# Substitutions in a minibinder against a Pseudomonas BPSL0761 family protein

The surface this binder covers on its target, a BPSL0761 family protein from Pseudomonas, is built from helices and adjoining loops. It is rich in leucine and phenylalanine, with polar and charged residues among them. The 68-residue binder lays two helices across it.

Target sequence: MPIRRTIATVATRQFLKSLSRDTRLPVDIQQTAQQLLEQFPTGQDVLTLARRESYLQETVGFSQVFFSLGEGESAEQLQALINADASEV

Starting binder: MSEKEKNKIIRELLKEAKEIAEFISAALGYLLSNLDDVDKEEFDKAIENMEKKQEKILEALEKLKKNQ

All structures and binding outcomes here are computed predictions, not measurements. Each design makes substitutions in the best binder so far, the baseline, and is compared with it.

## Ile20Asp and Ala21Pro

Ile20 and Ala21, in the binder's first helix, both rest on target Phe40. If they become aspartate and proline, binding is likely to be far poorer. No reliable complex emerges. A charge beside the aromatic ring and a proline within the helix are both plausible causes.

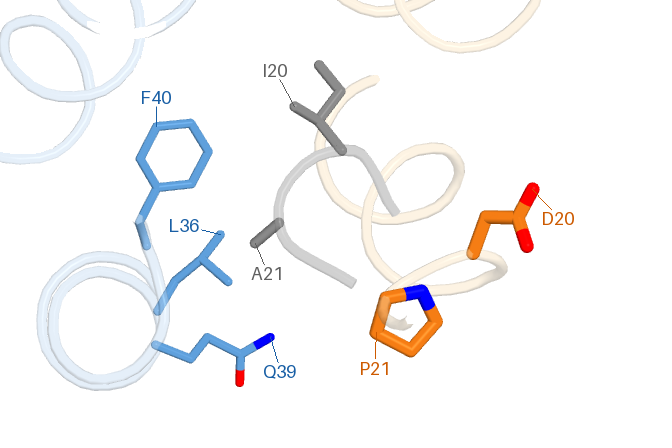
Ile20Asp and Ala21Pro overlaid on the baseline pose near target Leu36, Gln39 and Phe40, with old side chains gray, new ones orange and target residues blue. Throughout, dashed lines are the polar contacts of just the one model drawn; the description keeps to bonds found in a majority of the models.

## Asn7Leu and Ala21Phe

Binder Asn7 touches target Pro26 and Ile29, while Ala21 meets target Phe40. Introduced together, Asn7Leu and Ala21Phe are a large predicted setback for binding. The binder cannot be placed with confidence. Phenylalanine may be too bulky for the alanine's space, though losing Asn7 could also matter.

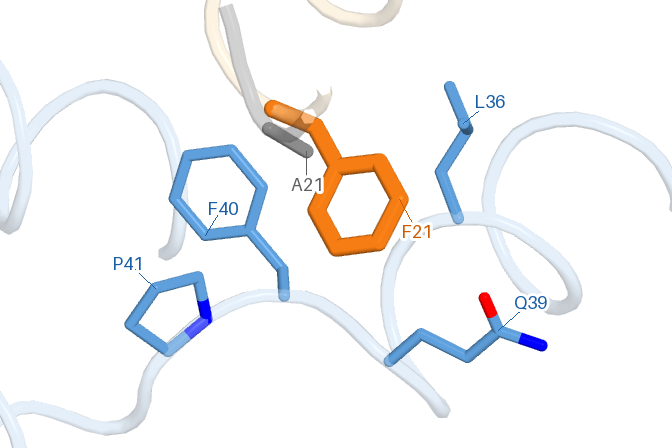
Ala21Phe with target Leu36, Gln39, Phe40 and Pro41.

## Ile10Trp and Leu13Ala

In the first helix, Ile10 lies against target Leu19 and Ile29, and Leu13 against target Phe15. If both substitutions were made, binding would probably be severely compromised. The binder's position becomes uncertain; tryptophan may crowd one part of this hydrophobic patch while alanine leaves another uncovered.

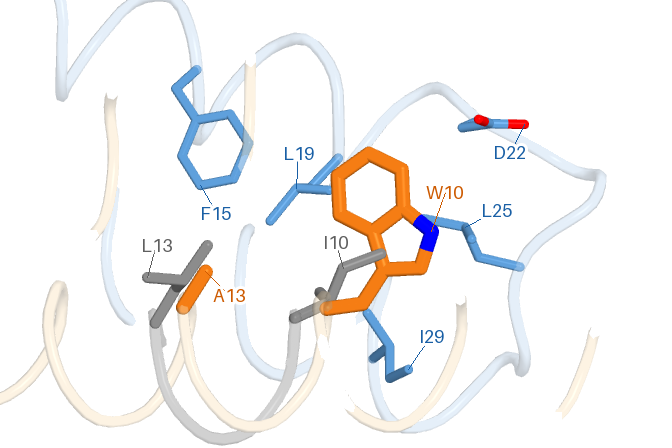
Ile10Trp and Leu13Ala near target Phe15, Leu19 and Ile29.

## Val38Ser and Leu58Val

Val38, in the binder's loop, has no consistent partner, and Leu58, in its second helix, touches target Ala8. With serine and valine in their places, binding is likely to be much poorer. Ser38 finds no partner and Val58 still reaches Ala8, but binder Gln54 loses its hydrogen bond to the backbone of target Arg5. That loss may contribute, although either substitution could be responsible.

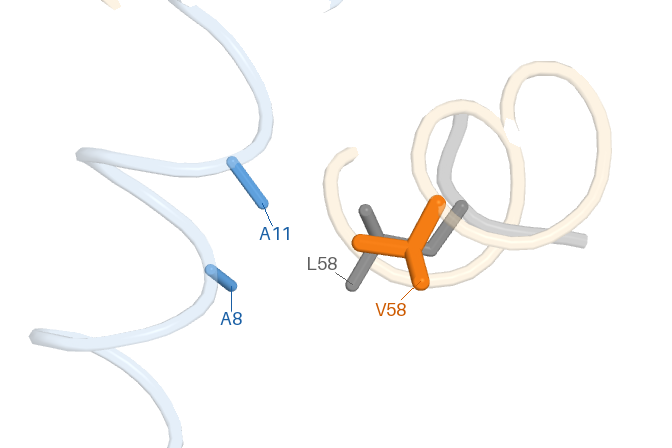
Leu58Val beside target Ala8 and Ala11.

## Phe43Met and Leu58Tyr

Along the second helix, Phe43 contacts target Gln64, and Leu58 target Ala8. Methionine and tyrosine here are a predicted setback for binding. Met43 only grazes target Val65. Tyr58 touches target Ala8 and Ala11 and hydrogen-bonds to the Ala8 backbone, but binder Gln54 disengages from target Arg5, and binder Ile24 from target Phe67. The gains apparently fail to repay the losses.

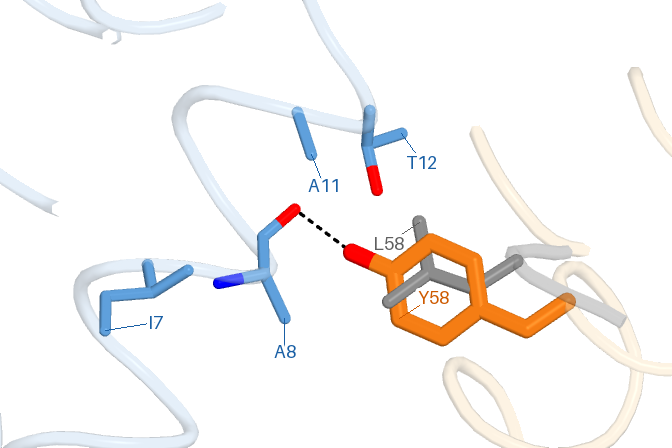
Leu58Tyr with target Ile7, Ala8, Ala11 and Thr12.

## Leu13Val and Glu51Thr

Binder Leu13 sits on target Phe15, and Glu51, in the second helix, forms a salt bridge with target Arg5. If they were shortened to valine and threonine, binding would probably be about the same. Val13 keeps Phe15, while Thr51 scarcely reaches Arg5, suggesting that the salt bridge is dispensable. The starting binder remains the baseline.

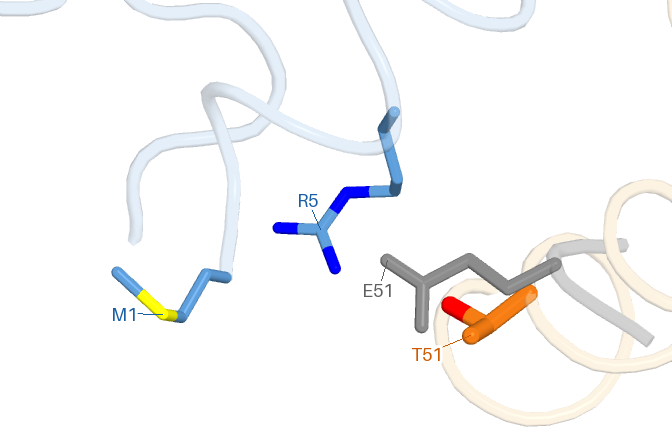
Glu51Thr near target Met1 and Arg5.

## Leu14Glu

Leu14, in the first helix, nestles among target Leu19, Ile29, Thr32 and Ala33. If it becomes glutamate, binding is likely to be far poorer. No dependable pose remains, probably because a carboxylate entering this largely nonpolar pocket must shed water without finding a compensating charge.

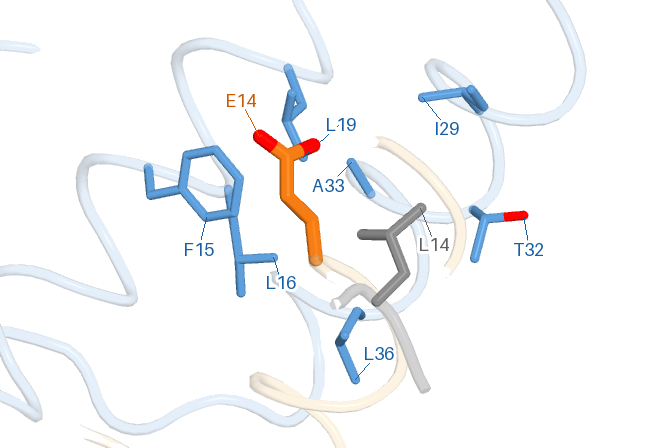
Leu14Glu overlaid on the baseline pose among target Leu19, Ile29, Thr32 and Ala33.

## Gln54Asn

Gln54, in the second helix, lies against target Arg5 and Ala8, hydrogen-bonding to the Arg5 backbone and to target Thr9. Introduced alone, Gln54Asn is a predicted setback for binding. Asn54 retains only the Ala8 contact, so the amide, now a methylene shorter, seems unable to reach its partners. New contacts elsewhere, with target Met1 and Arg52, do not appear to compensate.

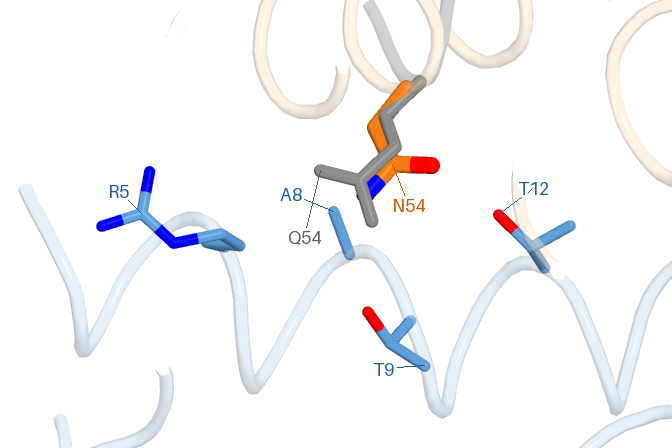
Gln54Asn with target Arg5, Ala8, Thr9 and Thr12.

## Leu28Glu

Leu28, late in the first helix, leans on target Leu49. If it were replaced with glutamate, binding would probably be improved. Glu28 still touches Leu49, and binder Leu32 now meets target Arg52. A negative charge may suit that arginine's neighborhood, but Glu28 forms no salt bridge, and the contacts do not fully explain the gain. Leu28Glu enters the baseline.

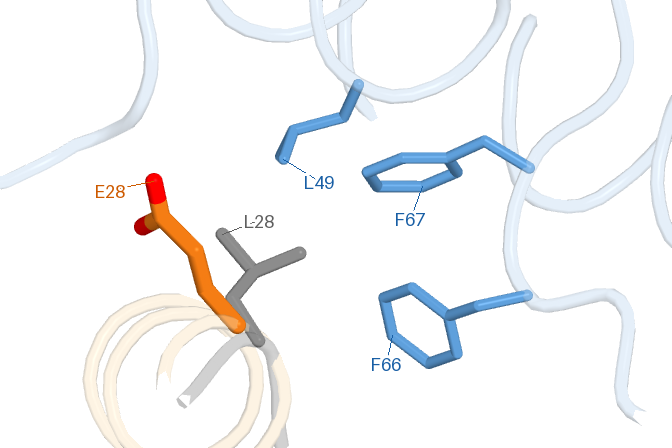
Leu28Glu near target Leu49, Phe66 and Phe67.

## Leu13Trp and Leu32Glu

Binder Leu13 and Leu32 contact target Phe15 and Arg52, respectively. With tryptophan and glutamate there, binding is likely to be poorer. Trp13 spreads across target Thr12, Phe15, Leu16 and Leu19, and Glu32 makes a salt bridge with Arg52, while binder Leu31 loses target Phe66. These mostly richer contacts leave the decline unexplained, though the bulky indole may fit awkwardly.

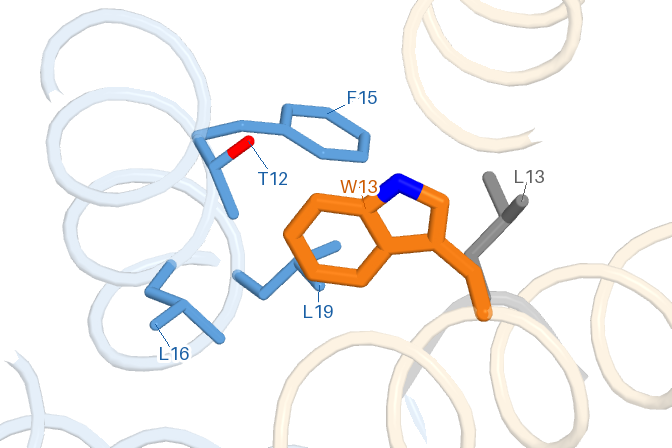
Leu13Trp with target Thr12, Phe15, Leu16 and Leu19.

## Phe23Ile and Leu61Ile

Phe23, in the first helix, touches target Phe66, and Leu61, in the second, touches target Phe15. Isoleucine at both positions is a predicted improvement for binding. Ile61 keeps Phe15, but Ile23 merely brushes Phe66, and binder Leu31 loses that ring. The contacts offer no clear reason for the gain. Both substitutions are carried forward.

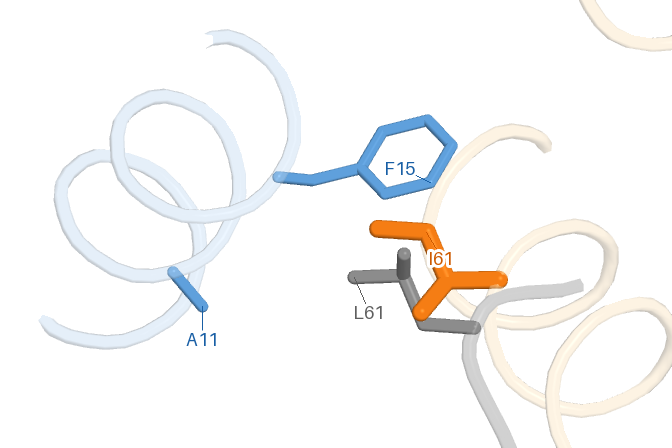
Leu61Ile beside target Ala11 and Phe15.

## Ile24Ala

Ile24 projects from the first helix onto target Pro41, Phe66 and Phe67. If it were trimmed to alanine, binding would probably be little changed. Ala24 keeps only Pro41, and binder Leu14 loses some packing, but binder Ala21, Ile23 and Met50 pick up target Gln39, Phe66 and Arg5, respectively. The interface may resettle enough to compensate. The baseline keeps Ile24.

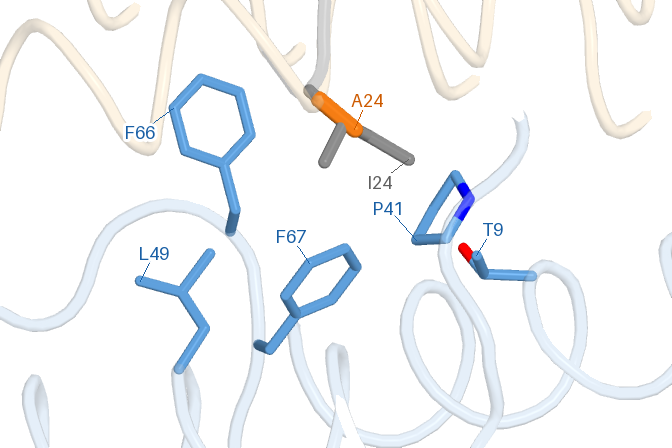
Ile24Ala near target Pro41, Phe66 and Phe67.

## Ala27Phe and Leu58Met

Ala27, in the first helix, meets target Phe66, and Leu58 meets target Ala8. If they become phenylalanine and methionine, binding is likely to be better. Phe27 reaches target Glu53, Phe66 and Phe67, while Met58 spans target Ala8 and Ala11. The ring plausibly fills space beside the target's aromatic pair. Methionine, unlike the valine and tyrosine tried earlier, comes with binder Gln54's hydrogen bonds intact. The two effects cannot be separated, and both substitutions join the baseline.

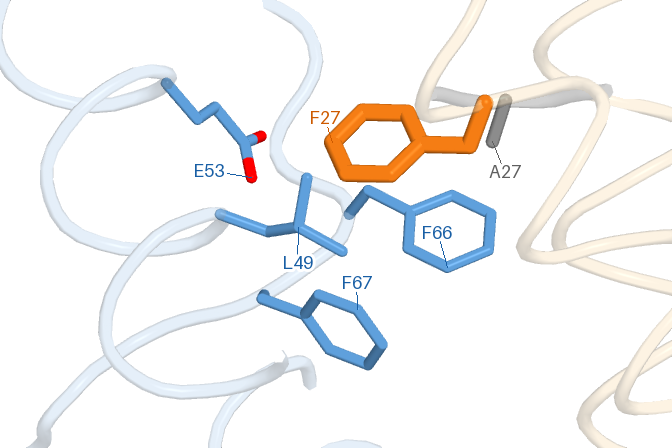
Ala27Phe with target Leu49, Glu53, Phe66 and Phe67.

## Val38Ile

In this baseline, the binder's loop residue Val38 touches target Phe62. Introduced here, Val38Ile is predicted to be neutral for binding. Ile38 holds the same contact, while binder Leu35 loses target Leu56. The extra carbon seems to add little, and valine stays.

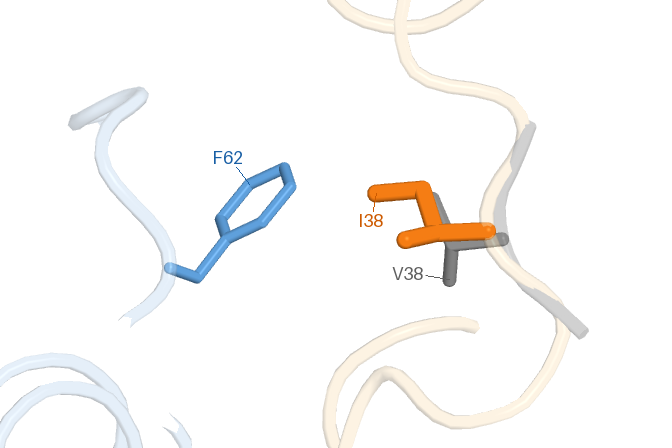
Val38Ile beside target Phe62.

## Ala21Leu and Leu35Pro

Binder Ala21 faces target Phe40, and loop residue Leu35 lies on target Leu56 and Phe62. If both substitutions were made, binding would probably be badly compromised. Leu21 still touches Phe40, but Pro35 has no lasting contact, and binder Ala17, Phe27 and Leu31 lose target Leu16, Phe67 and Leu49, respectively. Proline may reshape the loop, or leucine may wedge the helix away.

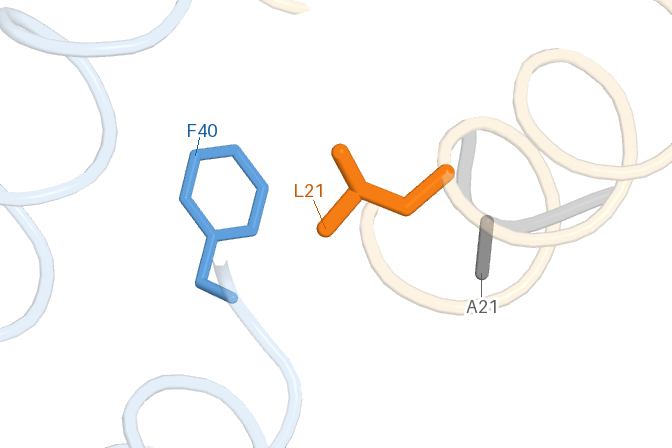
Ala21Leu beside target Phe40, with the baseline binder overlaid on the new pose.

## Leu13Tyr and Glu51Pro

Binder Leu13 rests on target Phe15, and Glu51 pairs with target Arg5. With tyrosine and proline in their places, binding is likely to be far poorer. Tyr13 touches target Phe15, Leu16 and Leu19 and hydrogen-bonds to the backbone of target Thr12, but binder Leu14 and Ala17 lose packing. Pro51 hardly meets Arg5. Since threonine was tolerated at 51, helix distortion by proline or crowding by tyrosine is a likelier cause than the missing salt bridge.

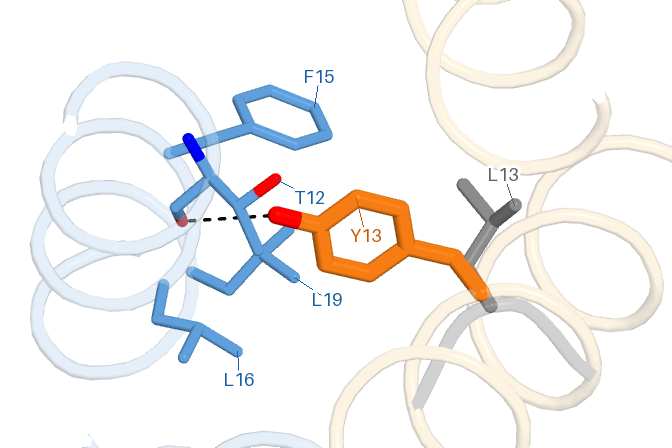
Leu13Tyr with target Thr12, Phe15, Leu16 and Leu19.

## Phe23Ile, Ala27Phe, Leu28Glu, Leu58Met and Leu61Ile together

The best design carries these five substitutions. It has a confidently modelled interface and is predicted to bind far better than the starting binder.

Final binder: MSEKEKNKIIRELLKEAKEIAEIISAFEGYLLSNLDDVDKEEFDKAIENMEKKQEKIMEAIEKLKKNQ

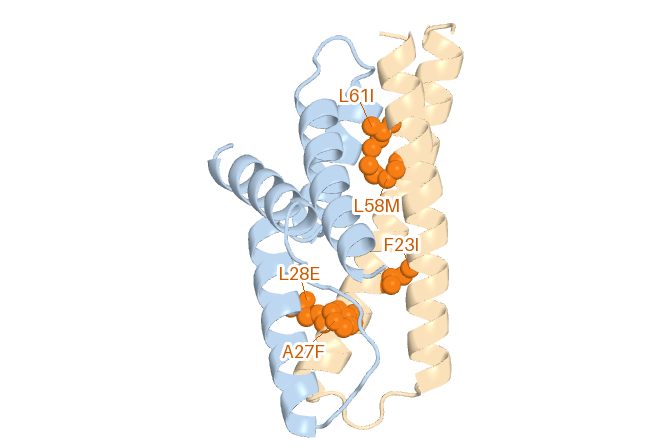
The final complex, with the target pale blue, the binder pale orange and side chains that differ from the start as orange spheres.

The predictions favor a hydrophobic face along the binder's first helix. The clearest case is Leu14, whose pocket between target Leu19 and Ile29 appears to reject glutamate. Keeping Ile10, Ile20, a small Ala21 and leucine or valine at 13 also looks preferable, although that evidence comes from paired substitutions. Farther along, the favored binder sets Phe27 against target Phe66 and Phe67, prefers glutamate to leucine at 28, and covers target Phe62 with nonpolar loop residues at 35 and 38.

On the second helix, the predictions favor glutamine at 54, long enough to hydrogen-bond with target Arg5 and Thr9, accompanied by methionine at 58 and isoleucine at 61. The bulk of binder Ile24 and the salt bridge from Glu51 seem optional. The predictions argue against burying charge in nonpolar pockets and, less directly, against proline in the helices or contacting loop and large side chains at 10, 13 or 21, even where these add contacts.